# Substitutions in a Helical Minibinder Against a Bacterial Rrf2 Family Transcriptional Regulator

The surface that the binder covered was built mostly from the target's helices, with loops and a short stretch of strand at its edges. It was a mixed surface: greasy side chains and proline lay beside exposed backbone, and both acidic and basic side chains stood close by. The target was an Rrf2 family transcriptional regulator from Bacteria, and the binder was a small protein that met it with two helices.

Every structure and every binding outcome described here was computed, not measured, so whether any of these designs really binds is unknown. Each mutant was compared with the parent sequence, the best design up to that point. A mutant predicted to bind better became the new parent; otherwise the parent was kept unchanged.

Target sequence: MRLLASTDLALRVLMYLAAQPPGPPVNVETLAAALGGQSRNHLHKIVQDLGALGMVRTMRGAGGGVLLAAPLDQVRVGELVRQLEGDQPIVECFRADGCCCTLIGNCRLSGFIHTAREEFYRSLDRHSVADCLPARRSALP

Starting binder sequence: SSLEEMIRYLRATIRFLRLIIRNLRRMARQDPKNAKRYYRLIRKHERMLRKYQRQLRRARRALAAQ

In the starting model, helix 1 of the binder did most of the work. Its Phe16 lay against the target's Met55, Glu79, Leu80 and Gln83, its Ile20 against the target's Leu53, and its Leu3 and Met6 against the target's Phe94. Helix 2 added Leu41 and His45, both at the target's Ala52.

## p.Glu5His, p.Ala12Met and p.Leu24Val

All three substitutions fell in helix 1. Binder Glu5 only grazed the target's His114 and Glu118, Ala12 rested on the target's Glu79, and Leu24 sat against the target's Gly54. The verdict for this mutant was destabilizing for binding, by a plain margin in the predictions. The model did not place the mutant reliably, so its new contacts could not be read. A bulkier side chain at 12 and a smaller one at 24 may both have disturbed the fit, but the three effects could not be separated.

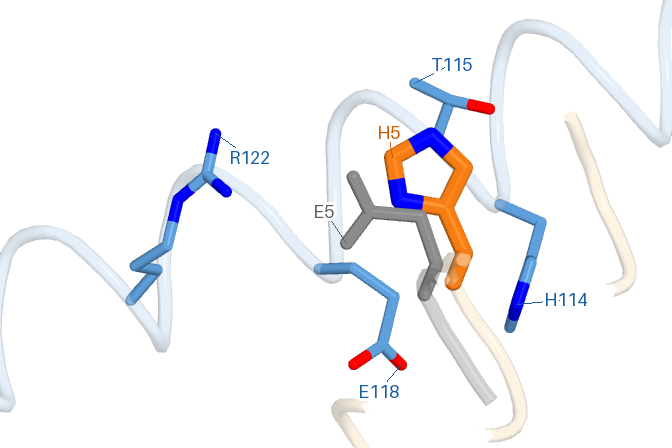
Close-up of p.Glu5His, with the old side chain in gray, the new one in orange and the target's His114, Thr115, Glu118 and Arg122 in blue. Throughout, dashed lines are the polar contacts of just the one model drawn; a bond that most other predictions lack is treated as absent in the text.

## p.Ile20His

Binder Ile20, in the middle of helix 1, packed against the target's Leu53. In terms of predicted binding, p.Ile20His was a large step backward from the parent sequence. No dependable placement came out of the model. The likely reason is polarity: histidine is a poorer partner than isoleucine for a greasy leucine.

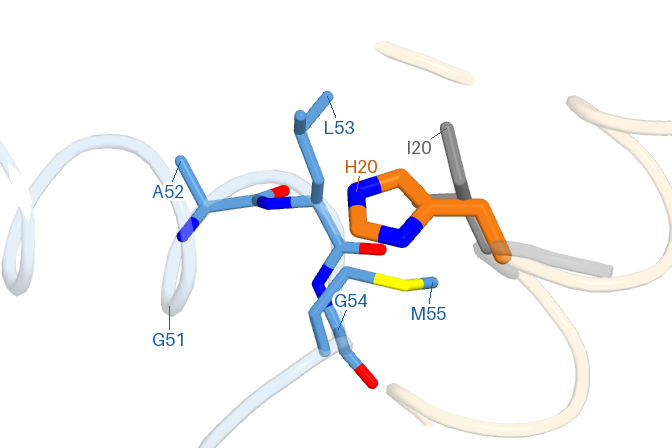
Close-up of p.Ile20His, laid onto the earlier design's pose, with the target's Gly51, Ala52, Leu53, Gly54 and Met55.

## p.Asn23Leu

One helical turn further along, binder Asn23 used its side chain to hydrogen-bond to the backbone of the target's Gly54, and it also rested on Gly54 and Ala70. With p.Asn23Leu in place, the binder was predicted to underperform the parent sequence by a wide margin. The mutant's pose was again too uncertain to interpret. Leucine cannot form a side-chain hydrogen bond, which probably left the target's backbone there without its partner.

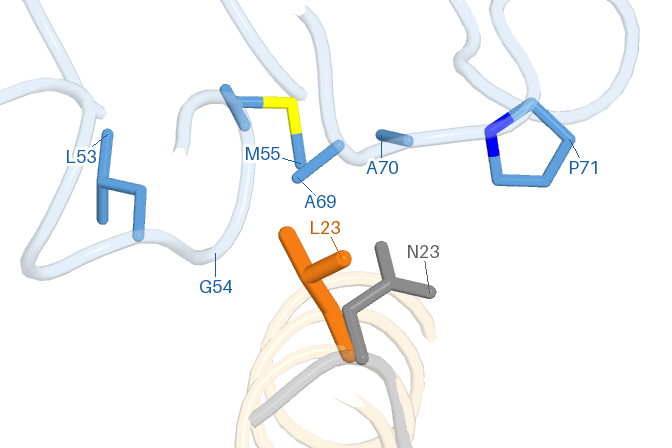
Close-up of p.Asn23Leu, laid onto the earlier design's pose, with the target's Leu53, Gly54, Met55, Ala69, Ala70 and Pro71.

## p.Tyr9Leu, p.Arg15Glu and p.Ile20Tyr

This mutant changed three contact residues of helix 1. Binder Tyr9 lay on the target's Arg82 and Pro89, Arg15 formed a salt bridge with the target's Glu79, and Ile20 packed on the target's Leu53. Set against the parent sequence, the substitution set was predicted to underperform it heavily. The model offered no trustworthy pose. Reversing the charge at 15 would have put one acid near another, a likely liability, though its share of the loss could not be isolated.

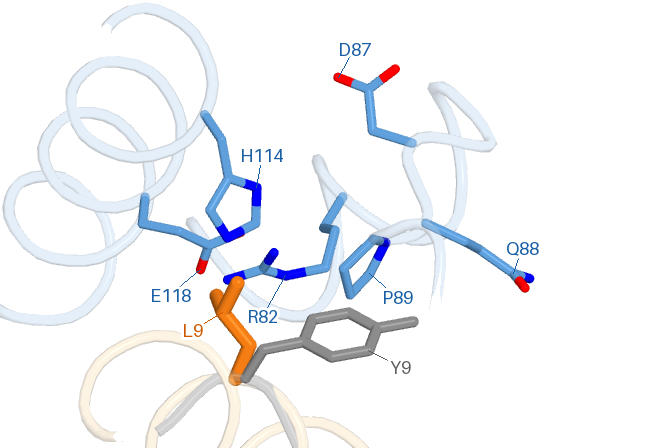
Close-up of p.Tyr9Leu, laid onto the earlier design's pose, with the target's Arg82, Asp87, Gln88, Pro89, His114 and Glu118.

## p.Arg26Gly, p.Asp31Leu and p.Tyr52Trp

Here the substitutions were spread over helix 1, the loop and helix 2. The side chain of binder Arg26 hydrogen-bonded to the backbone of the target's Ala69, Asp31 came just within reach of the target's Arg57, and Tyr52 had no lasting contact with the target. The computed result was much weaker binding to the target. The interface could not be modelled with confidence. Glycine has no side chain with which to replace arginine's hydrogen bond, which may have contributed, but the mutant did not show which substitution mattered most.

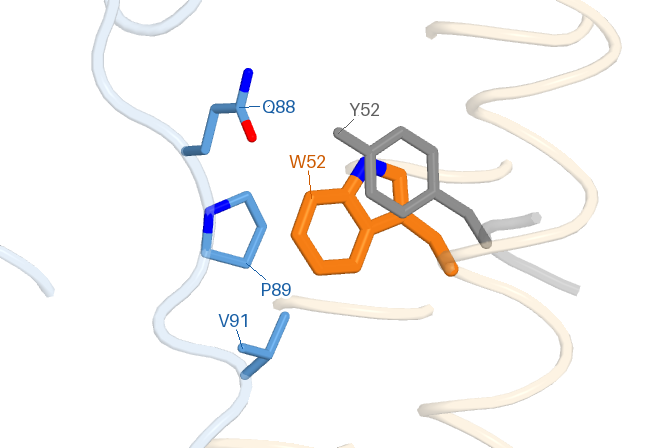
Close-up of p.Tyr52Trp, with the target's Gln88, Pro89 and Val91.

## p.Glu5Ala, p.Ala12Val and p.Arg37Ala

Binder Glu5 skimmed the target's His114 and Glu118, and Ala12 sat on the target's Glu79. Arg37, in helix 2, made no steady contact with the target. By the model's reckoning, this mutant was a far weaker binder than the parent sequence. Its position on the target was left unsettled. The parent's contacts did not account for so large a predicted loss, since two of the replaced residues touched the target lightly or not at all.

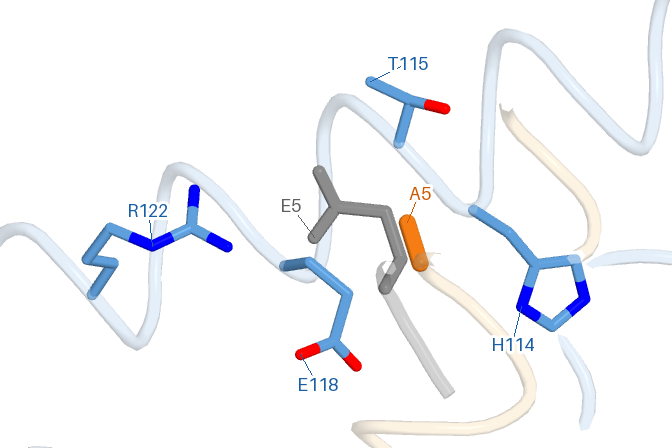
Close-up of p.Glu5Ala, with the target's His114, Thr115, Glu118 and Arg122.

## p.Leu3Ala, p.Arg8His and p.Phe16Leu

Binder Leu3 packed on the target's Phe94. Arg8 lay near the target's Arg122, a pairing of like charges. Phe16 covered the target's Met55, Glu79, Leu80 and Gln83. The verdict was destabilizing for binding, again a plain predicted loss. This time the pose was readable. Ala3 lost its hold on the target, His8 hydrogen-bonded to the target's Arg122, and Leu16 kept only Glu79 and Gln83. Elsewhere, binder Gln30 gained a hydrogen bond to the target's Arg57. The smaller greasy side chains at 3 and 16 probably gave up more than the new hydrogen bonds returned.

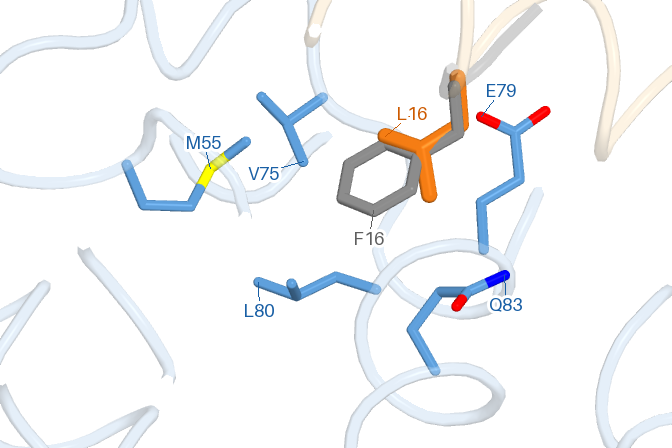
Close-up of p.Phe16Leu, with the target's Met55, Val75, Glu79, Leu80 and Gln83.

## p.Ser2Ile

Binder Ser2, at the start of helix 1, had no steady contact with the target. In terms of predicted binding, p.Ser2Ile was a plain improvement over the parent sequence, and it was carried forward. Ile2 now packed on the target's Gly98, and binder Gln55 settled on the target's Val91. The salt bridge between binder Arg15 and the target's Glu79 disappeared, so the predicted gain did not depend on it. Isoleucine probably helped by offering a greasy surface where serine had offered little.

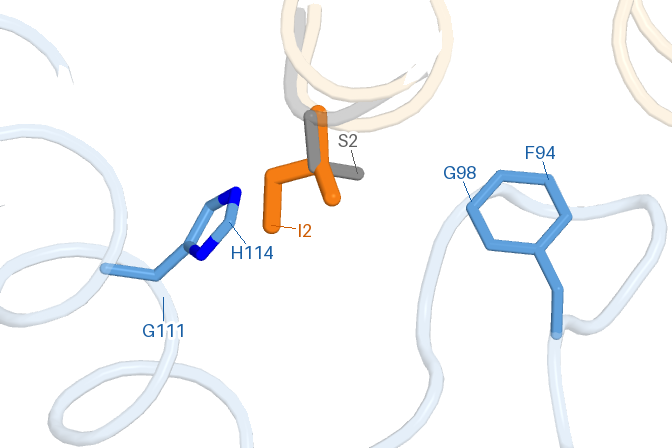
Close-up of p.Ser2Ile, with the target's Phe94, Gly98, Gly111 and His114.

## p.Tyr9Trp

In the new parent sequence, binder Tyr9 still lay on the target's Arg82 and Pro89. With p.Tyr9Trp in place, the binder was predicted to underperform the parent sequence, by a plain margin. Trp9 kept Pro89, lost Arg82 and reached the target's Glu118. The Arg15 salt bridge to the target's Glu79 returned, but Glu5 lost its hydrogen bond to the target's Thr115 and Ala12 lost its packing on Glu79. The larger ring may simply have been too bulky for its neighbors to keep their places.

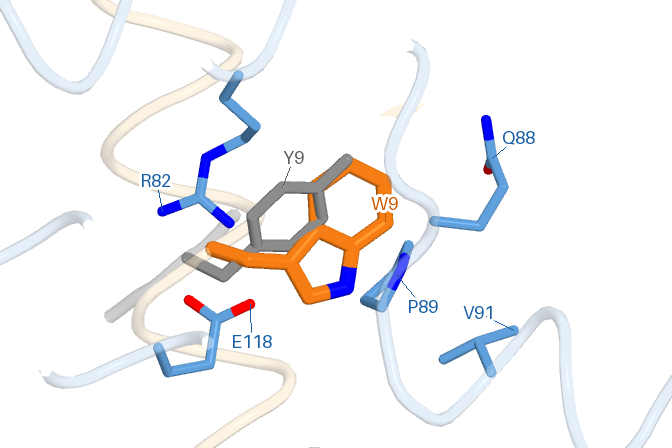
Close-up of p.Tyr9Trp, with the target's Arg82, Gln88, Pro89, Val91 and Glu118.

## p.Phe16Lys

Binder Phe16 remained the broad aromatic contact with the target's Met55, Glu79, Leu80 and Gln83. Standing against the parent sequence, p.Phe16Lys was predicted to fall far short of it. The model could not settle on a pose. A charged lysine would be a poor substitute for an aromatic ring against Met55 and Leu80, and the nearby acid, Glu79, evidently did not make up for that in the prediction.

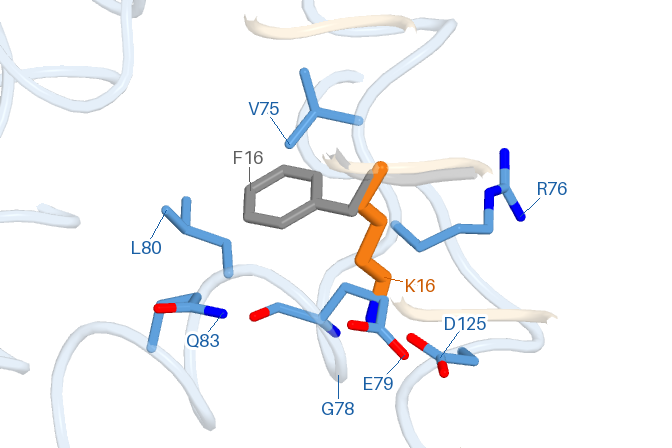
Close-up of p.Phe16Lys, laid onto the earlier design's pose, with the target's Val75, Arg76, Gly78, Glu79, Leu80, Gln83 and Asp125.

## p.Tyr9Phe, p.Tyr38Phe and p.Arg58Asn

Binder Tyr9 held the target's Arg82 and Pro89. In helix 2, Tyr38 made slight contact with the target's Arg57, and Arg58 had no steady partner. The computed result was weaker binding to the target, a plain loss. Phe9 kept its old contacts and added the target's Val91, Phe38 lost its touch, and Asn58 came near the target's Arg95. Two hydrogen bonds from helix 1 also vanished: Arg22 to the target's Gln74, and Arg26 to the backbone of Ala69. Those losses may explain the result, although no single substitution could be blamed.

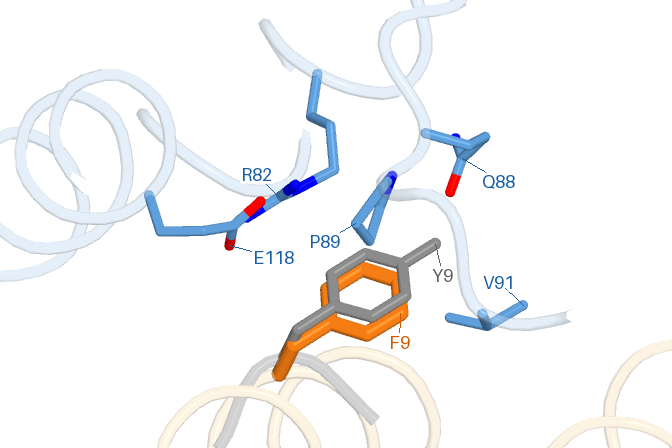
Close-up of p.Tyr9Phe, with the target's Arg82, Gln88, Pro89, Val91 and Glu118.

## p.Leu10Ile

Binder Leu10 made only marginal contact with the target's Val91. By the model's reckoning, the p.Leu10Ile mutant was a weaker binder than the parent sequence, and plainly so. Ile10 had no steady contact at all. Further away, Arg22 lost its hydrogen bond to the target's Gln74, and His45 lost its bond to the backbone of Ala52. Leucine and isoleucine are equally greasy, so a difference in shape is the likelier cause.

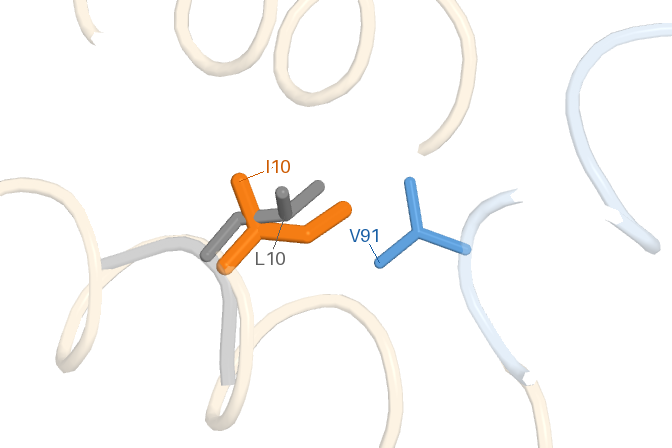
Close-up of p.Leu10Ile, with the target's Val91.

## p.His45Met

In helix 2, the side chain of binder His45 hydrogen-bonded to the backbone of the target's Ala52. The verdict for p.His45Met was strongly destabilizing for binding, as predicted. No pose could be relied on. Methionine is greasy and a poor hydrogen-bonding partner, so the loss of that link to the target's backbone is the probable reason.

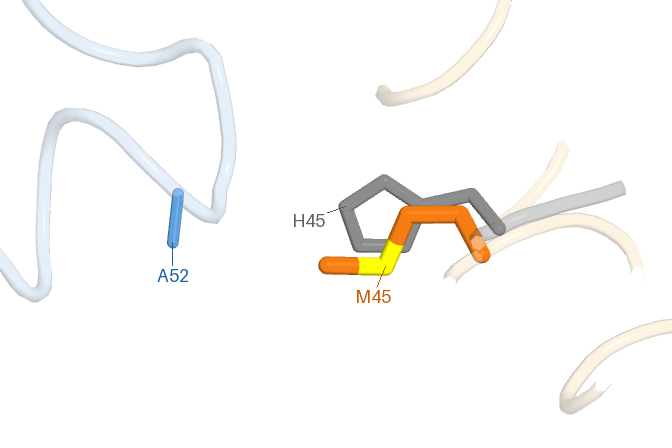
Close-up of p.His45Met, with the target's Ala52.

## p.Arg8Lys

Binder Arg8 sat near the target's Arg122, positive beside positive. In terms of predicted binding, p.Arg8Lys was a plain step backward from the parent sequence. Lys8 made no steady contact. Binder Glu5 swapped its hydrogen bond with the target's Thr115 for a salt bridge with Arg122. That trade did not obviously explain a loss, and the contacts left the result open.

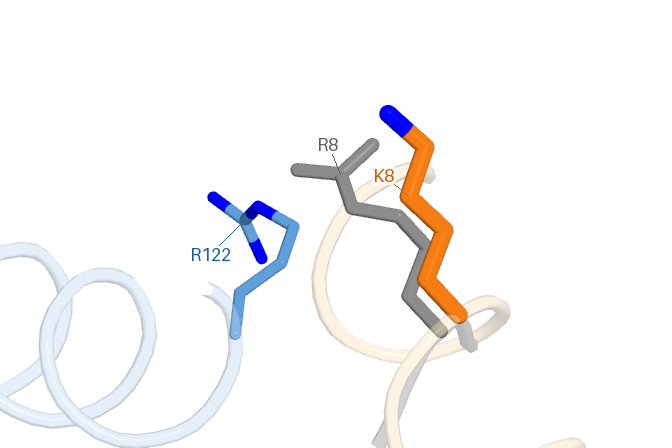
Close-up of p.Arg8Lys, with the target's Arg122.

## p.Asn23Gln

In the current parent sequence, binder Asn23 packed on the target's Gly54 and Ala70. With p.Asn23Gln in place, the binder was predicted to underperform the parent sequence, by a plain margin. Gln23 kept both contacts, while Met6 gained the target's Ile90 and Tyr52 gained Pro89. Binder Arg15 moved close to the target's Arg76, an unfavorable pairing of like charges that may have counted against the mutant. Otherwise the contacts gave little explanation.

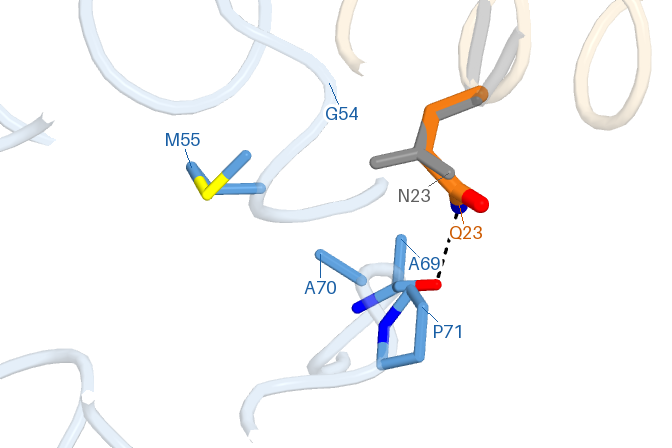
Close-up of p.Asn23Gln, with the target's Gly54, Met55, Ala69, Ala70 and Pro71.

## p.Tyr9Ala

Binder Tyr9 was again the residue lying on the target's Arg82 and Pro89. Standing against the parent sequence, p.Tyr9Ala was predicted to outperform it plainly, and it joined p.Ser2Ile in the new parent. Ala9 touched the target's Pro89 and Glu118. Around it, Ile2 gained Gly111, Met6 gained Ile90 and Leu10 gained Pro89, while Leu19 lost Gln74 and Gln55 lost Val91. The small side chain probably made room for its greasy neighbors to settle against the target.

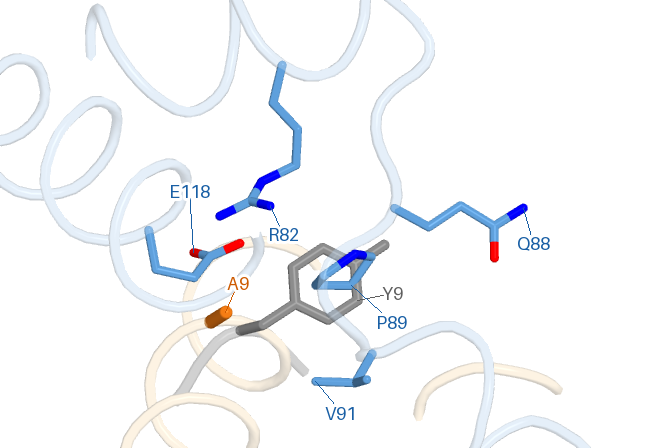
Close-up of p.Tyr9Ala, with the target's Arg82, Gln88, Pro89, Val91 and Glu118.

## p.Ala12Ser

Binder Ala12 rested on the target's Glu79. The computed result was essentially unaltered binding to the target, and the parent sequence was kept. Ser12 formed a hydrogen bond to Glu79, and binder Tyr52 gained one to the target's Gln88. Serine is nearly as small as alanine, which may be why it was tolerated; the added hydrogen bonds brought no predicted benefit.

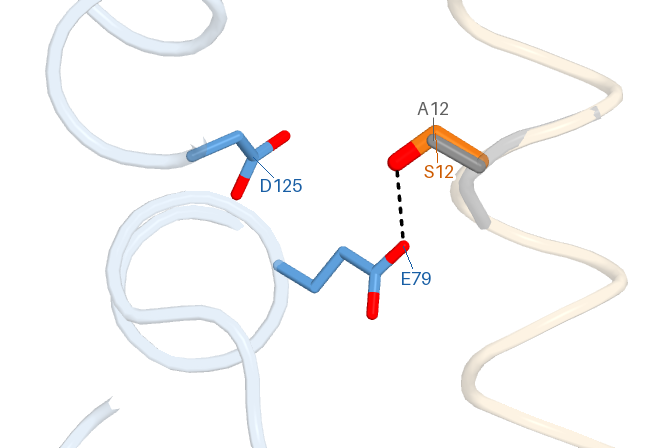
Close-up of p.Ala12Ser, with the target's Glu79 and Asp125.

## p.Leu19Phe, p.Met27Phe and p.Leu41Phe

Each substitution put a phenylalanine in place of another greasy residue. Binder Leu19 packed on the target's Val75, Met27 on the target's Gly54, Arg57 and Ala69, and Leu41, in helix 2, on the target's Ala52. By the model's reckoning, this mutant was a plainly stronger binder than the parent sequence, and all three substitutions were kept. Phe19 spread onto the target's Pro71 and Gln74 as well as Val75, while Phe27 and Phe41 held their old contacts. Asn23 regained its hydrogen bond to the backbone of Gly54, Lys51 gained one to Gln88, and Arg15 no longer crowded Arg76. Larger aromatic surfaces probably helped, but the three were never separated.

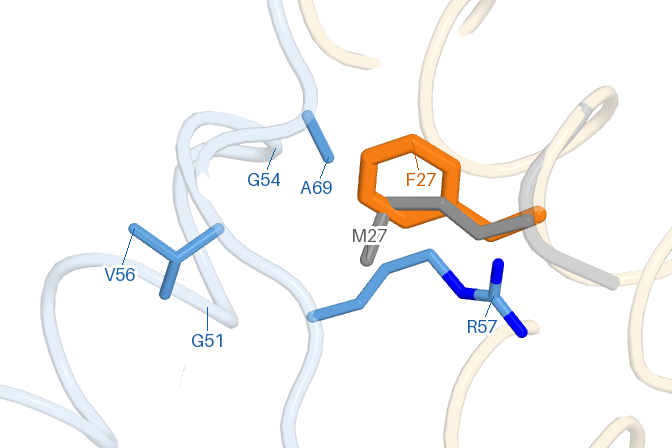
Close-up of p.Met27Phe, with the target's Gly51, Gly54, Val56, Arg57 and Ala69.

## The final design

The best design overall was this last mutant, which carried p.Ser2Ile, p.Tyr9Ala, p.Leu19Phe, p.Met27Phe and p.Leu41Phe. It was predicted to bind far better than the starting sequence, with a confidently modelled interface.

Final binder sequence: SILEEMIRALRATIRFLRFIIRNLRRFARQDPKNAKRYYRFIRKHERMLRKYQRQLRRARRALAAQ

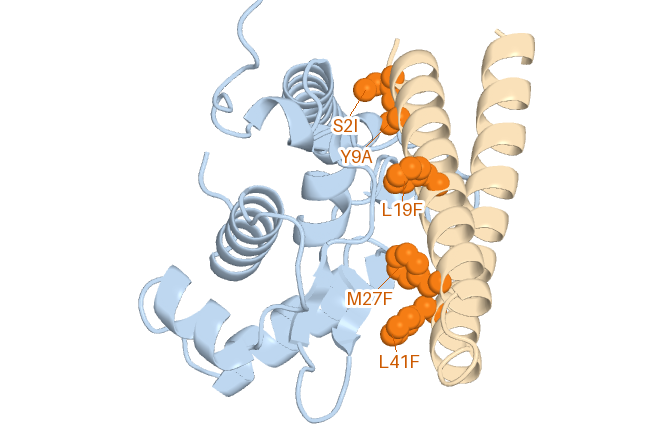
The whole final complex, with the target in pale blue, the binder in pale orange and the side chains that differ from the start as orange spheres.

## What this target wanted from a binder

The predictions favored a greasy face on helix 1. Phe16 was central: lysine there was heavily penalized, and leucine appeared only in a losing combination. Ile20 suited the target's Leu53 better than histidine did. Leu10 was preferred to isoleucine, and isoleucine at 2 improved on serine. Phenylalanines at 19, 27 and 41 were favored as a group, with no evidence of which one mattered most.

Small side chains suited positions 9 and 12. At 9, alanine beat tyrosine and tryptophan did worse, while leucine and phenylalanine were tried only in losing sets. At 12, serine matched alanine, and the bulkier methionine and valine also appeared only in losing sets.

The target's exposed backbone called for polar side chains that could hydrogen-bond to it. Asn23 served Gly54, and neither leucine nor glutamine replaced it well. His45 served Ala52, and methionine there was predicted to be very costly. Arg26 served Ala69, though its loss was tested only in company.

Charge gave less certain lessons. Arg8 was best left alone despite facing the target's Arg122, for reasons the contacts did not show. The salt bridge from Arg15 to Glu79 proved dispensable in the model. What the predictions advised against was a polar or charged side chain in the greasy center, a greasy one where the target's backbone needed a partner, and extra bulk at position 9.